The surface this nanobody covers runs from the end of a helix, through a short loop and onto a set of strands, with several glutamates along the way. It belongs to a YdhG-like domain-containing protein from Bacteroidota. Every structure and outcome here comes from a computer prediction, and nothing has been measured in the lab.

The target: MKNEKKNIQNVDDYLATLTPDQQRHLEKIRELVLSASPELEEGLNYSTPAYRTNGKLVVGIAAAKRHTGFYVMSEAVMNQFKDRLMEYELAKTSFSIPLDKVPSAELVKQIVLARTTENSNGKSKSTSK

The starting nanobody: QVQLQESGGGLVQAGGSLRLSCAASGTGFSRYRMGWYRQAPGKQREWVAGITPGGSTAYADFVKGRFTISRDNAKNTVFLQMNSLKPEDTAVYYCNRMTWDRNGNYGPWGKGTQVTVSS

Modelled complex:
């Protein structure tokens, strides 16, 4: 069935739109991301889960039919980790995590920290709206 | 629908201490990361401190070592112990979930609690 009538305002609403297998998998990845840093704020970017520090996007995740997409949002960081991501299907700034795999907490933490460091070198102060 | 009520602010001399409280209503409090934010006159609201459901904490550099965030999940309450207060800490303090919605809003803010630090 279609999800076009759902009013998605937060990540919990997003999760409620998923099939049970998608939901379980995305919840695992969500917890890995949140565990990477106590500074992360969770929200929606283009109606999918996204994570910020100091007002800047760090990573995002989204369910697909047979995987969870992990959006690194940086070609430089993707290149930094590509040898460690070889088991996944890669795009320019994202990789796909099949429903039967879960990346290590260490890998997710290092990606989050690399993106946070990259954002700090870009020098924008955090803001709350 | 979550409602937030901050309390514990007041007037204090520099070097003094205050303890802020935040009562949250609604379900799911224990699952959310909670944060303290502040807004001084003419400035944007800024993040001060955060705490995960499991008790891990993080602090903005400008308050590190002086403030301590804590939570009581059974009472749906978050606290901010503020020591060694400086005039620069003068602001309205808000608590909120460390989440934002599709429009970029953190959801309903409480009224906040005024902290005024005199020199």
């Amino acid at each position: 069935m279609k999800n076009e009538k759902k009013n998605i305002q937060n990540v919990d609403d997003y999760l409620a739109t998923l099939t049970p297998d998608q939901q379980r998998h995305l919840e695992k990845i969500r917890e890995l991301v949140l565990s990477a840093s106590p500074e992360l704020e969770e929200g929606l970017n283009y109606s999918t889960p996204a994570y910020r520090t100091n007002g800047k996007l760090v990573v995002g995740i989204a369910a697909a039919k047979r995987h969870t997409g992990f959006y690194v949002m940086s070609e430089a960081v993707m290149n930094q980790f590509k040898d460690r991501l070889m088991e996944y299907e890669l795009a320019k700034t994202s990789f796909s995590i099949p429903l039967d795999k879960v990346p290590s907490a260490e890998l997710v933490k290092q990606i989050v920290l690399a993106r946070t460091t990259e954002n700090s070198n870009g020098k924008s102060k955090s803001t709350s709206k | 629908q979550v409602q937030l009520q901050e309390s514990g602010g007041g007037l204090v001399q520099a070097g003094g201490s205050l303890r802020l409280s935040c009562a949250a209503s609604g379900t799911g409090f224990s699952r959310y990361r909670m944060g303290w934010y502040r807004q001084a006159p003419g400035k944007q609201r800024e993040w001060v401190a955060g705490i995960t459901p499991g008790g891990s904490t993080a602090y903005a550099d400008f308050v590190k070592g002086r403030f301590t965030i804590s939570r009581d999940n059974a009472k749906n309450t978050v606290f901010l112990q503020m020591n060694s207060l400086k005039p620069e800490d003068t602001a309205v303090y808000y608590c909120n979930r460390m989440t934002w919605d599709r429009n970029g809003n953190y959801g309903p803010w409480g009224k906040g609690t005024q902290v005024t630090v005199s020199s």

Numbering is sequential along each chain, without antibody conventions. Edits are always to the binder, and each design is compared with the baseline, the best design so far.

What does R33L+D101F do? The binder's R33, in CDR1, hydrogen bonds to the backbone of target L34, S37 and L40 and rests against L34 and P38, while D101 in CDR3 grazes Q9 and L44. Predicted affinity decreases sharply, and no reliable complex emerges. Leucine cannot make arginine's side-chain hydrogen bonds, which may matter, though either edit could be responsible.

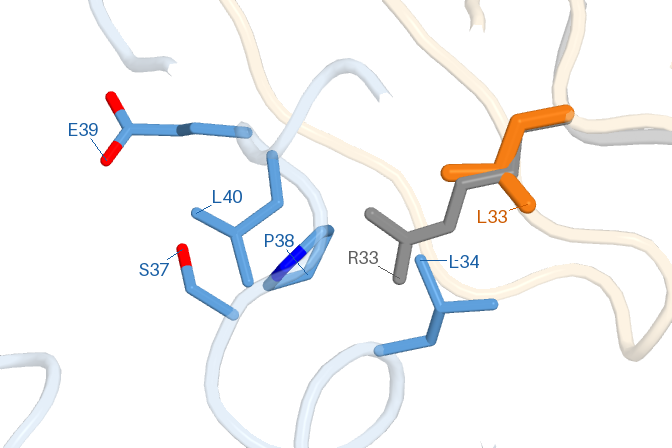
R33L overlaid on the baseline pose near target L34, S37, P38 and L40, with the old side chain gray, the new one orange and target residues blue. The close-ups each come from a single predicted structure, whose polar contacts are dashed; the text goes by what most predictions agree on, which may be fewer bonds.

How about W100E+Y106Q, both in CDR3? W100 lies across target E42, G43, L44, A50, R52 and L57 and shares a backbone hydrogen bond with E42; Y106 touches and hydrogen bonds to E41. The calculation strongly disfavors the pair and cannot place the binder with confidence. Losing two aromatic rings while adding negative charge near glutamates is a plausible cause.

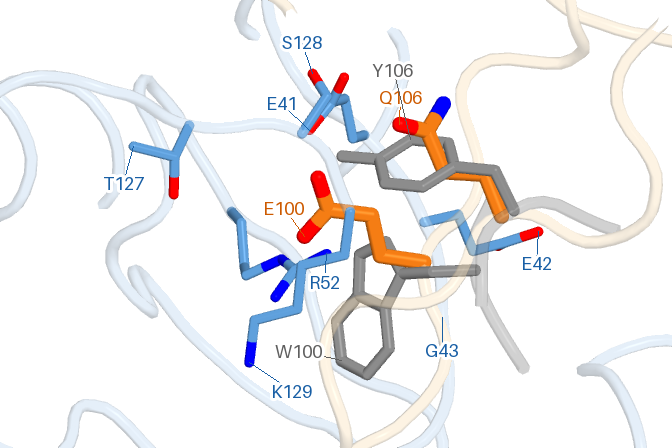
W100E+Y106Q overlaid on the baseline pose, with target E41, E42, G43 and R52.

What happens with S56F+A58R in CDR2? S56 brushes target P38, and A58 sits against P38 and E39. Predicted binding is greatly reduced, with no dependable pose. Arginine might seem a natural partner for E39, but both replacements are much larger, and there may be little room beside this loop.

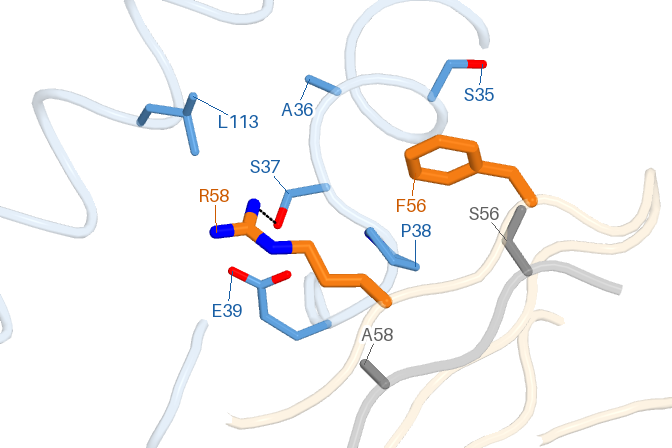
S56F+A58R beside target S37, P38 and E39.

Where does M98R+R102E lead? In CDR3, M98 lies against target E39 and E41 and pairs with the backbone of E42. R102 hydrogen bonds to S47 and the backbone of I8 and Q9, and touches Q9 and L44. The change is computed to be very unfavorable, leaving the pose uncertain. Reversing the charge at 102 could undo its hydrogen bonds, but its share of the loss is unknown.

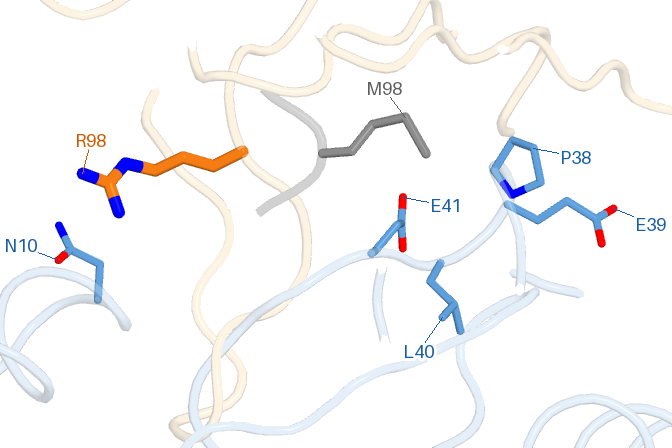
M98R overlaid on the baseline pose near target E39, L40 and E41.

What about R33Y+R102H? These arginines bond to the target's backbone in separate places, R33 around L34 to L40 and R102 at I8 and Q9. Predicted affinity falls steeply, and no convincing complex forms. Both new rings have polar groups, but probably lack the flexible reach to make the same bonds.

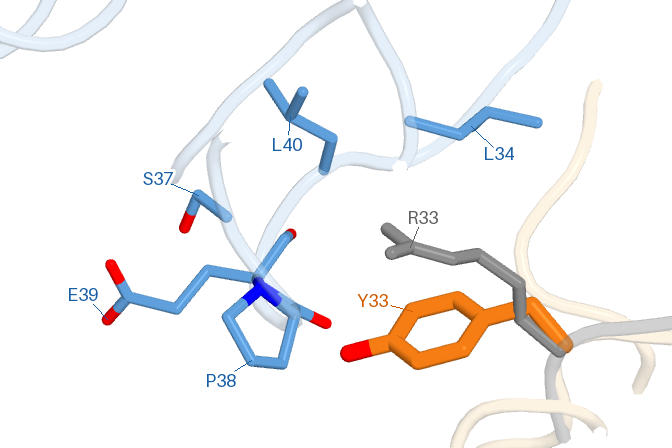
R33Y overlaid on the baseline pose near target L34, S37, P38 and L40.

How does M98P fare alone? M98 contacts target E39 and E41 and makes a backbone hydrogen bond with E42. It is heavily disfavored by the calculation, which settles on no trustworthy pose. Proline has no backbone NH and restricts the chain's shape, so it likely disturbs the pairing with the target's strand.

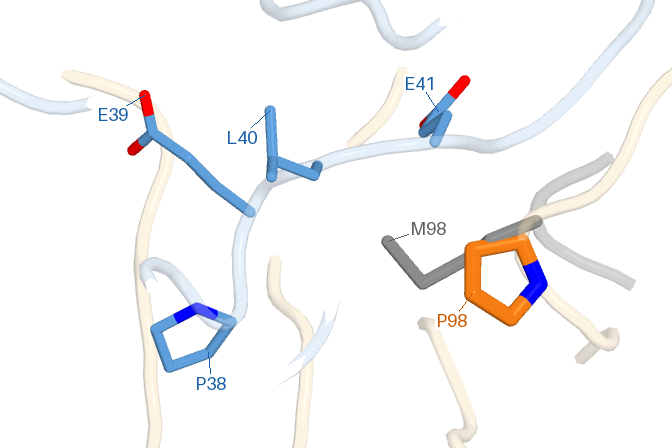
M98P beside target E39, L40 and E41.

And R33I by itself? It replaces the arginine that bonds to the backbone of target L34, S37 and L40. Predicted binding is much reduced, and the placement becomes unreliable. This time the loss belongs to position 33 alone, suggesting that nonpolar contact with L34 and P38 cannot substitute for hydrogen bonds.

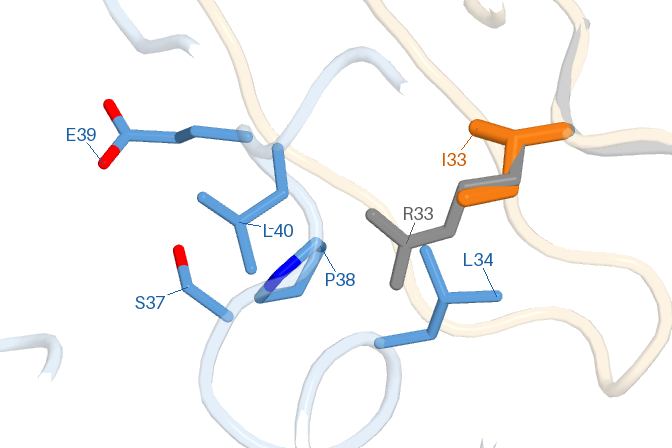
R33I overlaid on the baseline pose near target L34, S37, P38 and L40.

What comes of S56T+G104S? S56 only skims target P38, and G104 in CDR3 hardly reaches K129. These small edits are computed to be strongly unfavorable, with no credible pose. Such light contacts do not explain it, although CDR3 may need glycine's flexibility.

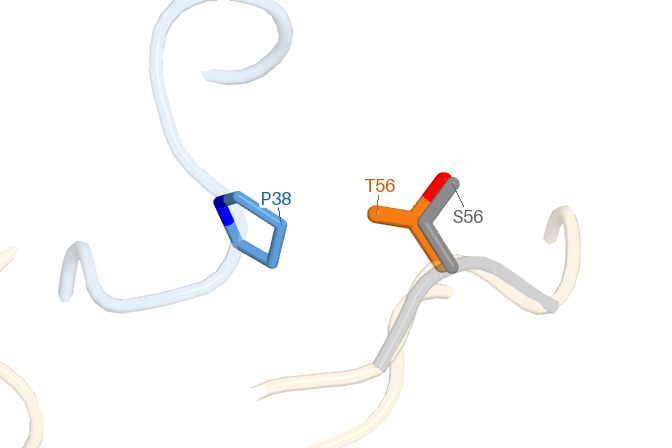
S56T overlaid on the baseline pose beside target P38.

What is the effect of Y32F+D101W? Y32 in CDR1 has no consistent target contact, and D101 just grazes Q9 and L44. Predicted affinity decreases by a wide margin, and the binder finds no clear position. Both designs with a large aromatic at 101 have lost ground, which hints at crowding, but each carries a second edit.

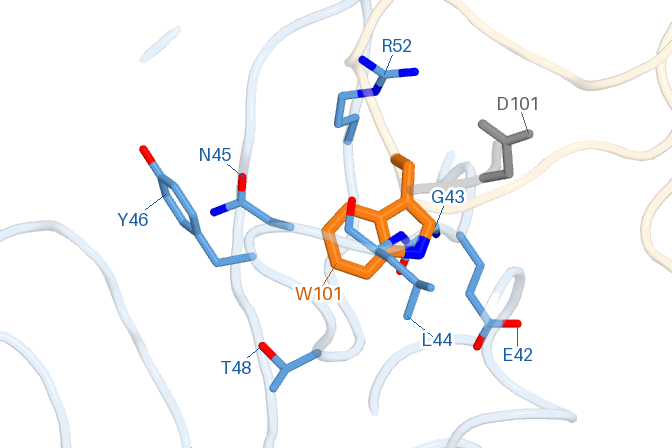
D101W overlaid on the baseline pose near target E42, G43, L44 and R52.

How does R33Y+R102Y compare? The original arginines supply hydrogen bonds to target L34, S37 and L40, and to I8, Q9 and S47, respectively. The calculation again goes heavily against the change and gives no firm pose. Tyrosine at 102 does no evident good, although R33Y could be masking its effect.

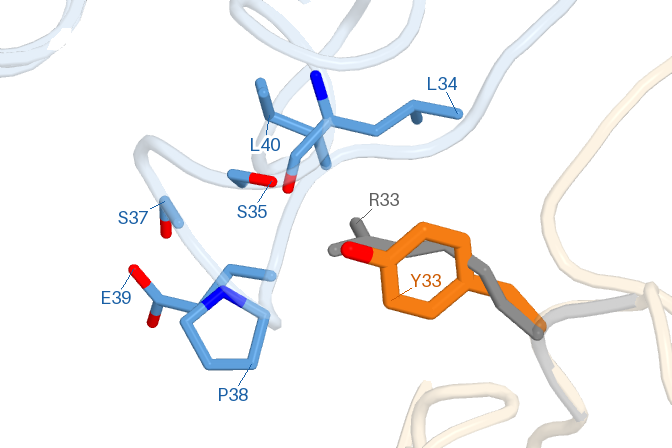
R33Y overlaid on the baseline pose near target L34, S35, S37, P38 and L40.

What does Y106I do? The binder's tyrosine both leans on target E41 and hydrogen bonds to it. Predicted binding is essentially unchanged, so the edit is not kept. I106 still touches E41 and the pose shifts, with binder G104 gaining a backbone hydrogen bond to target R52 while R102 loses its bond to S47. The tyrosine hydroxyl appears dispensable.

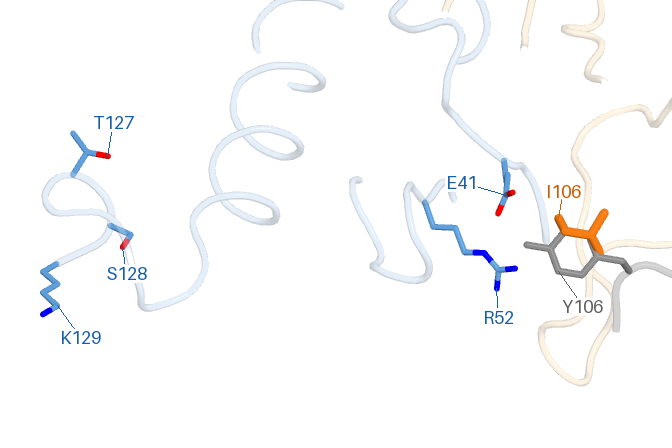
Y106I with target E41, R52 and T127 to K129.

What about Y32N? The CDR1 tyrosine it replaces makes no lasting contact with the target. Predicted affinity drops a long way, and no reliable pose remains. The contacts offer no explanation; perhaps the ring helps shape CDR1 and position neighboring R33.

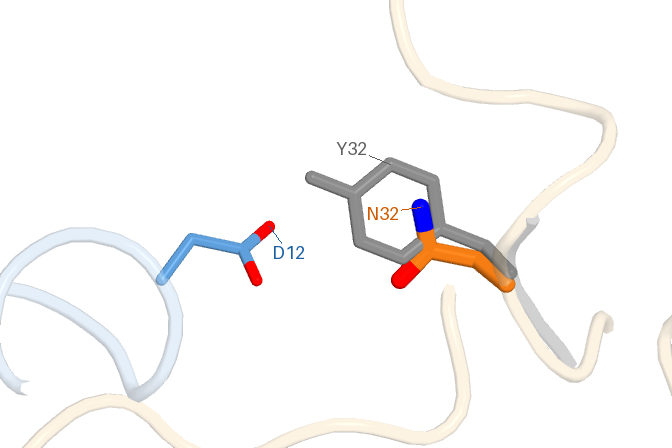
Y32N overlaid on the baseline pose near target D12.

What happens with R33N+T52S? R33 bonds to the backbone of target L34, S37 and L40, and T52 in CDR2 rests on P38. Predicted binding is improved, and this design becomes the baseline. N33 keeps the bonds to S37 and L40 and the contact with L34 and P38, while S52 still touches P38; framework Y37 loses its bond to target E41. Asparagine's compact amide seems to suit this backbone without needing a charge, though the two edits cannot be credited separately.

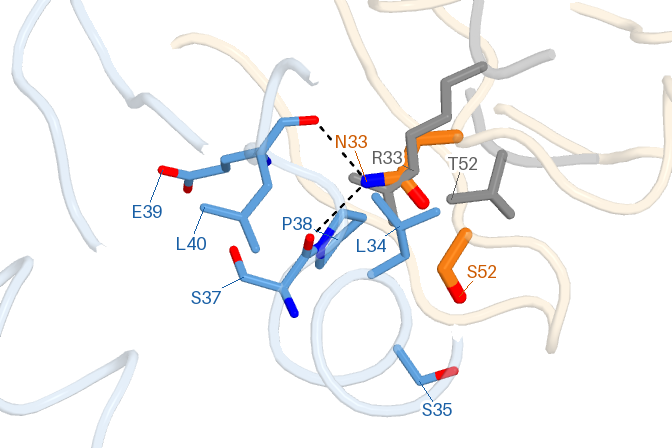
R33N+T52S beside target L34, S37, P38 and L40.

How does W100N fare on this baseline? W100 spreads over target E41 to L44 and A50 to R52, with a backbone hydrogen bond to E42. The edit is computed to be highly unfavorable, and the complex is no longer well defined. Asparagine, like glutamate earlier, is probably too small and polar to replace the indole's broad contact.

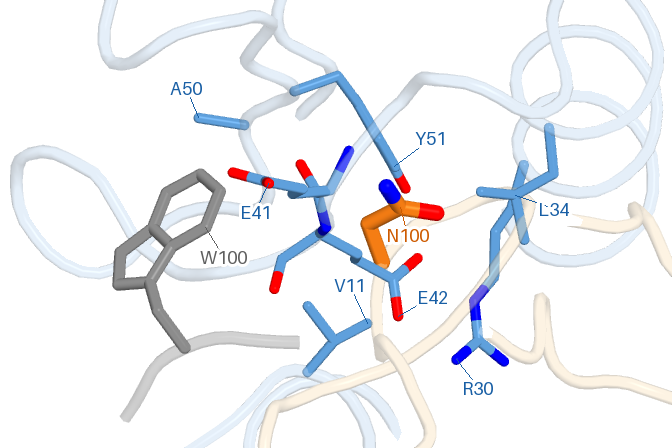
W100N overlaid on the baseline pose near target E41, E42, A50 and Y51.

What does Y106L bring? Y106 still rests on target E41 and hydrogen bonds to it. Predicted affinity increases, and the edit joins the baseline. L106 keeps the contact without the bond. Binder P53 now meets target L34 and W100 reaches L57, while T99 loses contact with E42. Leucine may let the binder settle more snugly; since isoleucine was neutral on the earlier baseline, shape or context seems to matter.

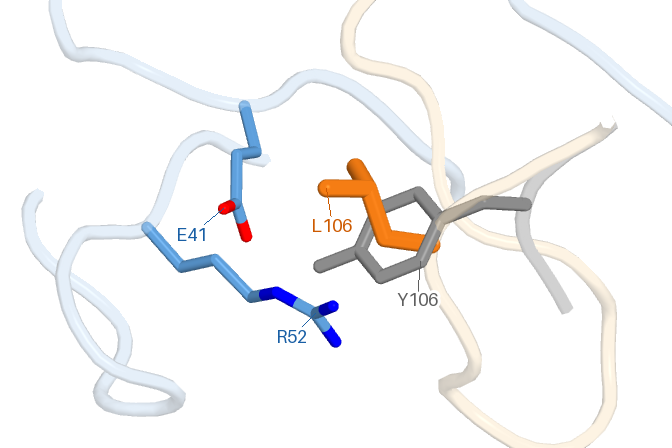
Y106L with target E41 and R52.

What about G54S+G107S? Neither glycine, one in CDR2 and one in CDR3, makes regular contact with the target. The pair is favored by the calculation, and both edits are carried forward. S54 hydrogen bonds to target S35 in the helix, while S107 has no stable contact. The new bond is the likelier cause, but neither edit is tested alone.

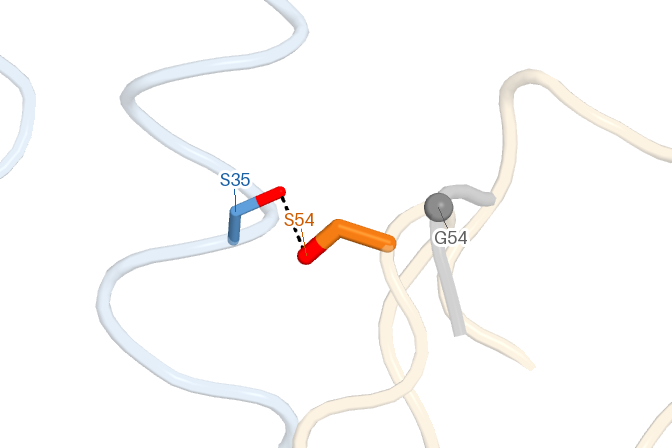
G54S beside target S35.

What is the result of S52F? The binder's S52 now lightly touches target L34, S35 and P38. Predicted binding is sharply reduced, and the baseline stands. F52 presses against L34, S35, S37 and P38, but N33 loses its contact with L34 and P38 and its bond to S37. The ring apparently displaces a more useful neighbor, where serine or threonine leaves room.

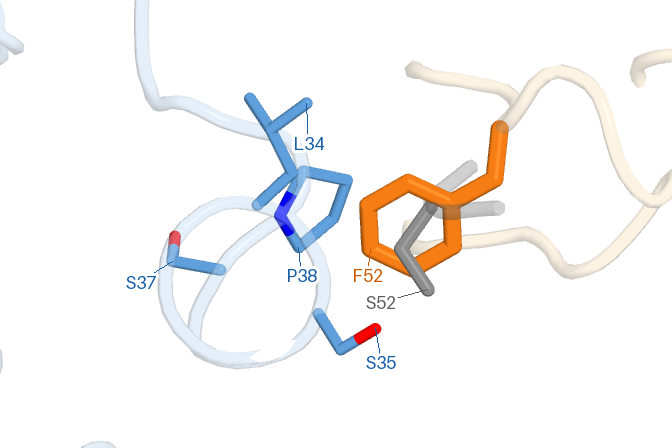
S52F against target L34, S35, S37 and P38.

Where does N33R+T99H lead? N33 touches target L34 and P38 and bonds to the backbone of S37 and L40, while T99 in CDR3 grazes E42. Predicted affinity decreases greatly, so neither edit is kept. R33 bonds to the backbone of L34, P38 and L40, and H99 touches N10, E42 and G43 and bonds to V11's backbone. However, binder P53 loses L34, and S54 and S56 lose their bonds to S35. The larger side chains may pry CDR2 away from the helix.

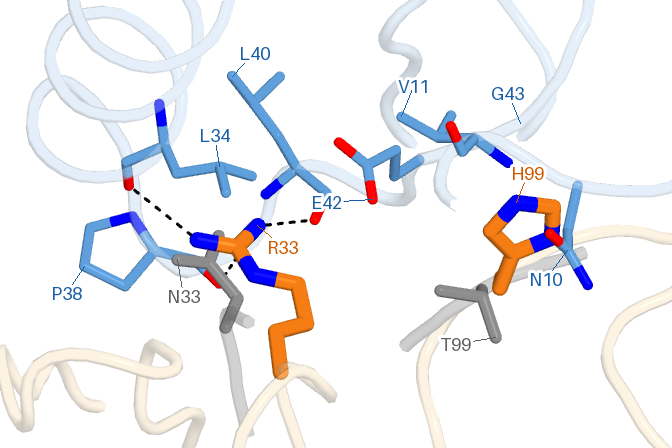
N33R+T99H with target N10, V11, L34, P38, L40 and E42.

The best design overall carries R33N+T52S+G54S+Y106L+G107S. Its predicted binding is far better than that of the start, and its interface is modelled with confidence.

Its sequence: QVQLQESGGGLVQAGGSLRLSCAASGTGFSRYNMGWYRQAPGKQREWVAGISPSGSTAYADFVKGRFTISRDNAKNTVFLQMNSLKPEDTAVYYCNRMTWDRNGNLSPWGKGTQVTVSS

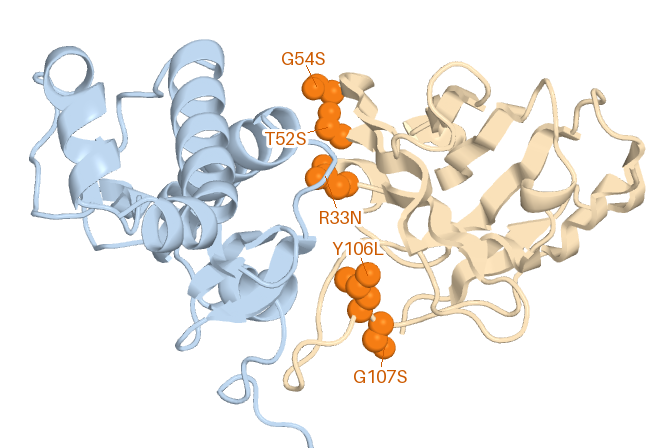
The final complex, with the target pale blue, the binder pale orange and the side chains that differ from the start as orange spheres.

On the target's strands, the predictions favor a backbone pairing with E42 through binder M98 and W100, with tryptophan's broad ring covering the surface around G43, A50, R52 and L57. At 106 they favor leucine against target E41, with no hydrogen bond required.

At the helix and loop, they favor a hydrogen bond donor at binder position 33, asparagine in the best design, facing the backbone of target S37 and L40. Small CDR2 residues fit alongside: serine at 52, P53 on L34, S54 and S56 bonding to S35, and A58 on P38. In the final model, binder R31 also forms a salt bridge with target E27, Y32 bonds to D12, and W47 rests on E39.

The clearest things to avoid, by these predictions, are isoleucine at 33, proline at 98, asparagine at 32 or 100, and a bulky ring at 52. Extra contacts seem to help only when they leave the existing hydrogen bonds to the helix and loop in place.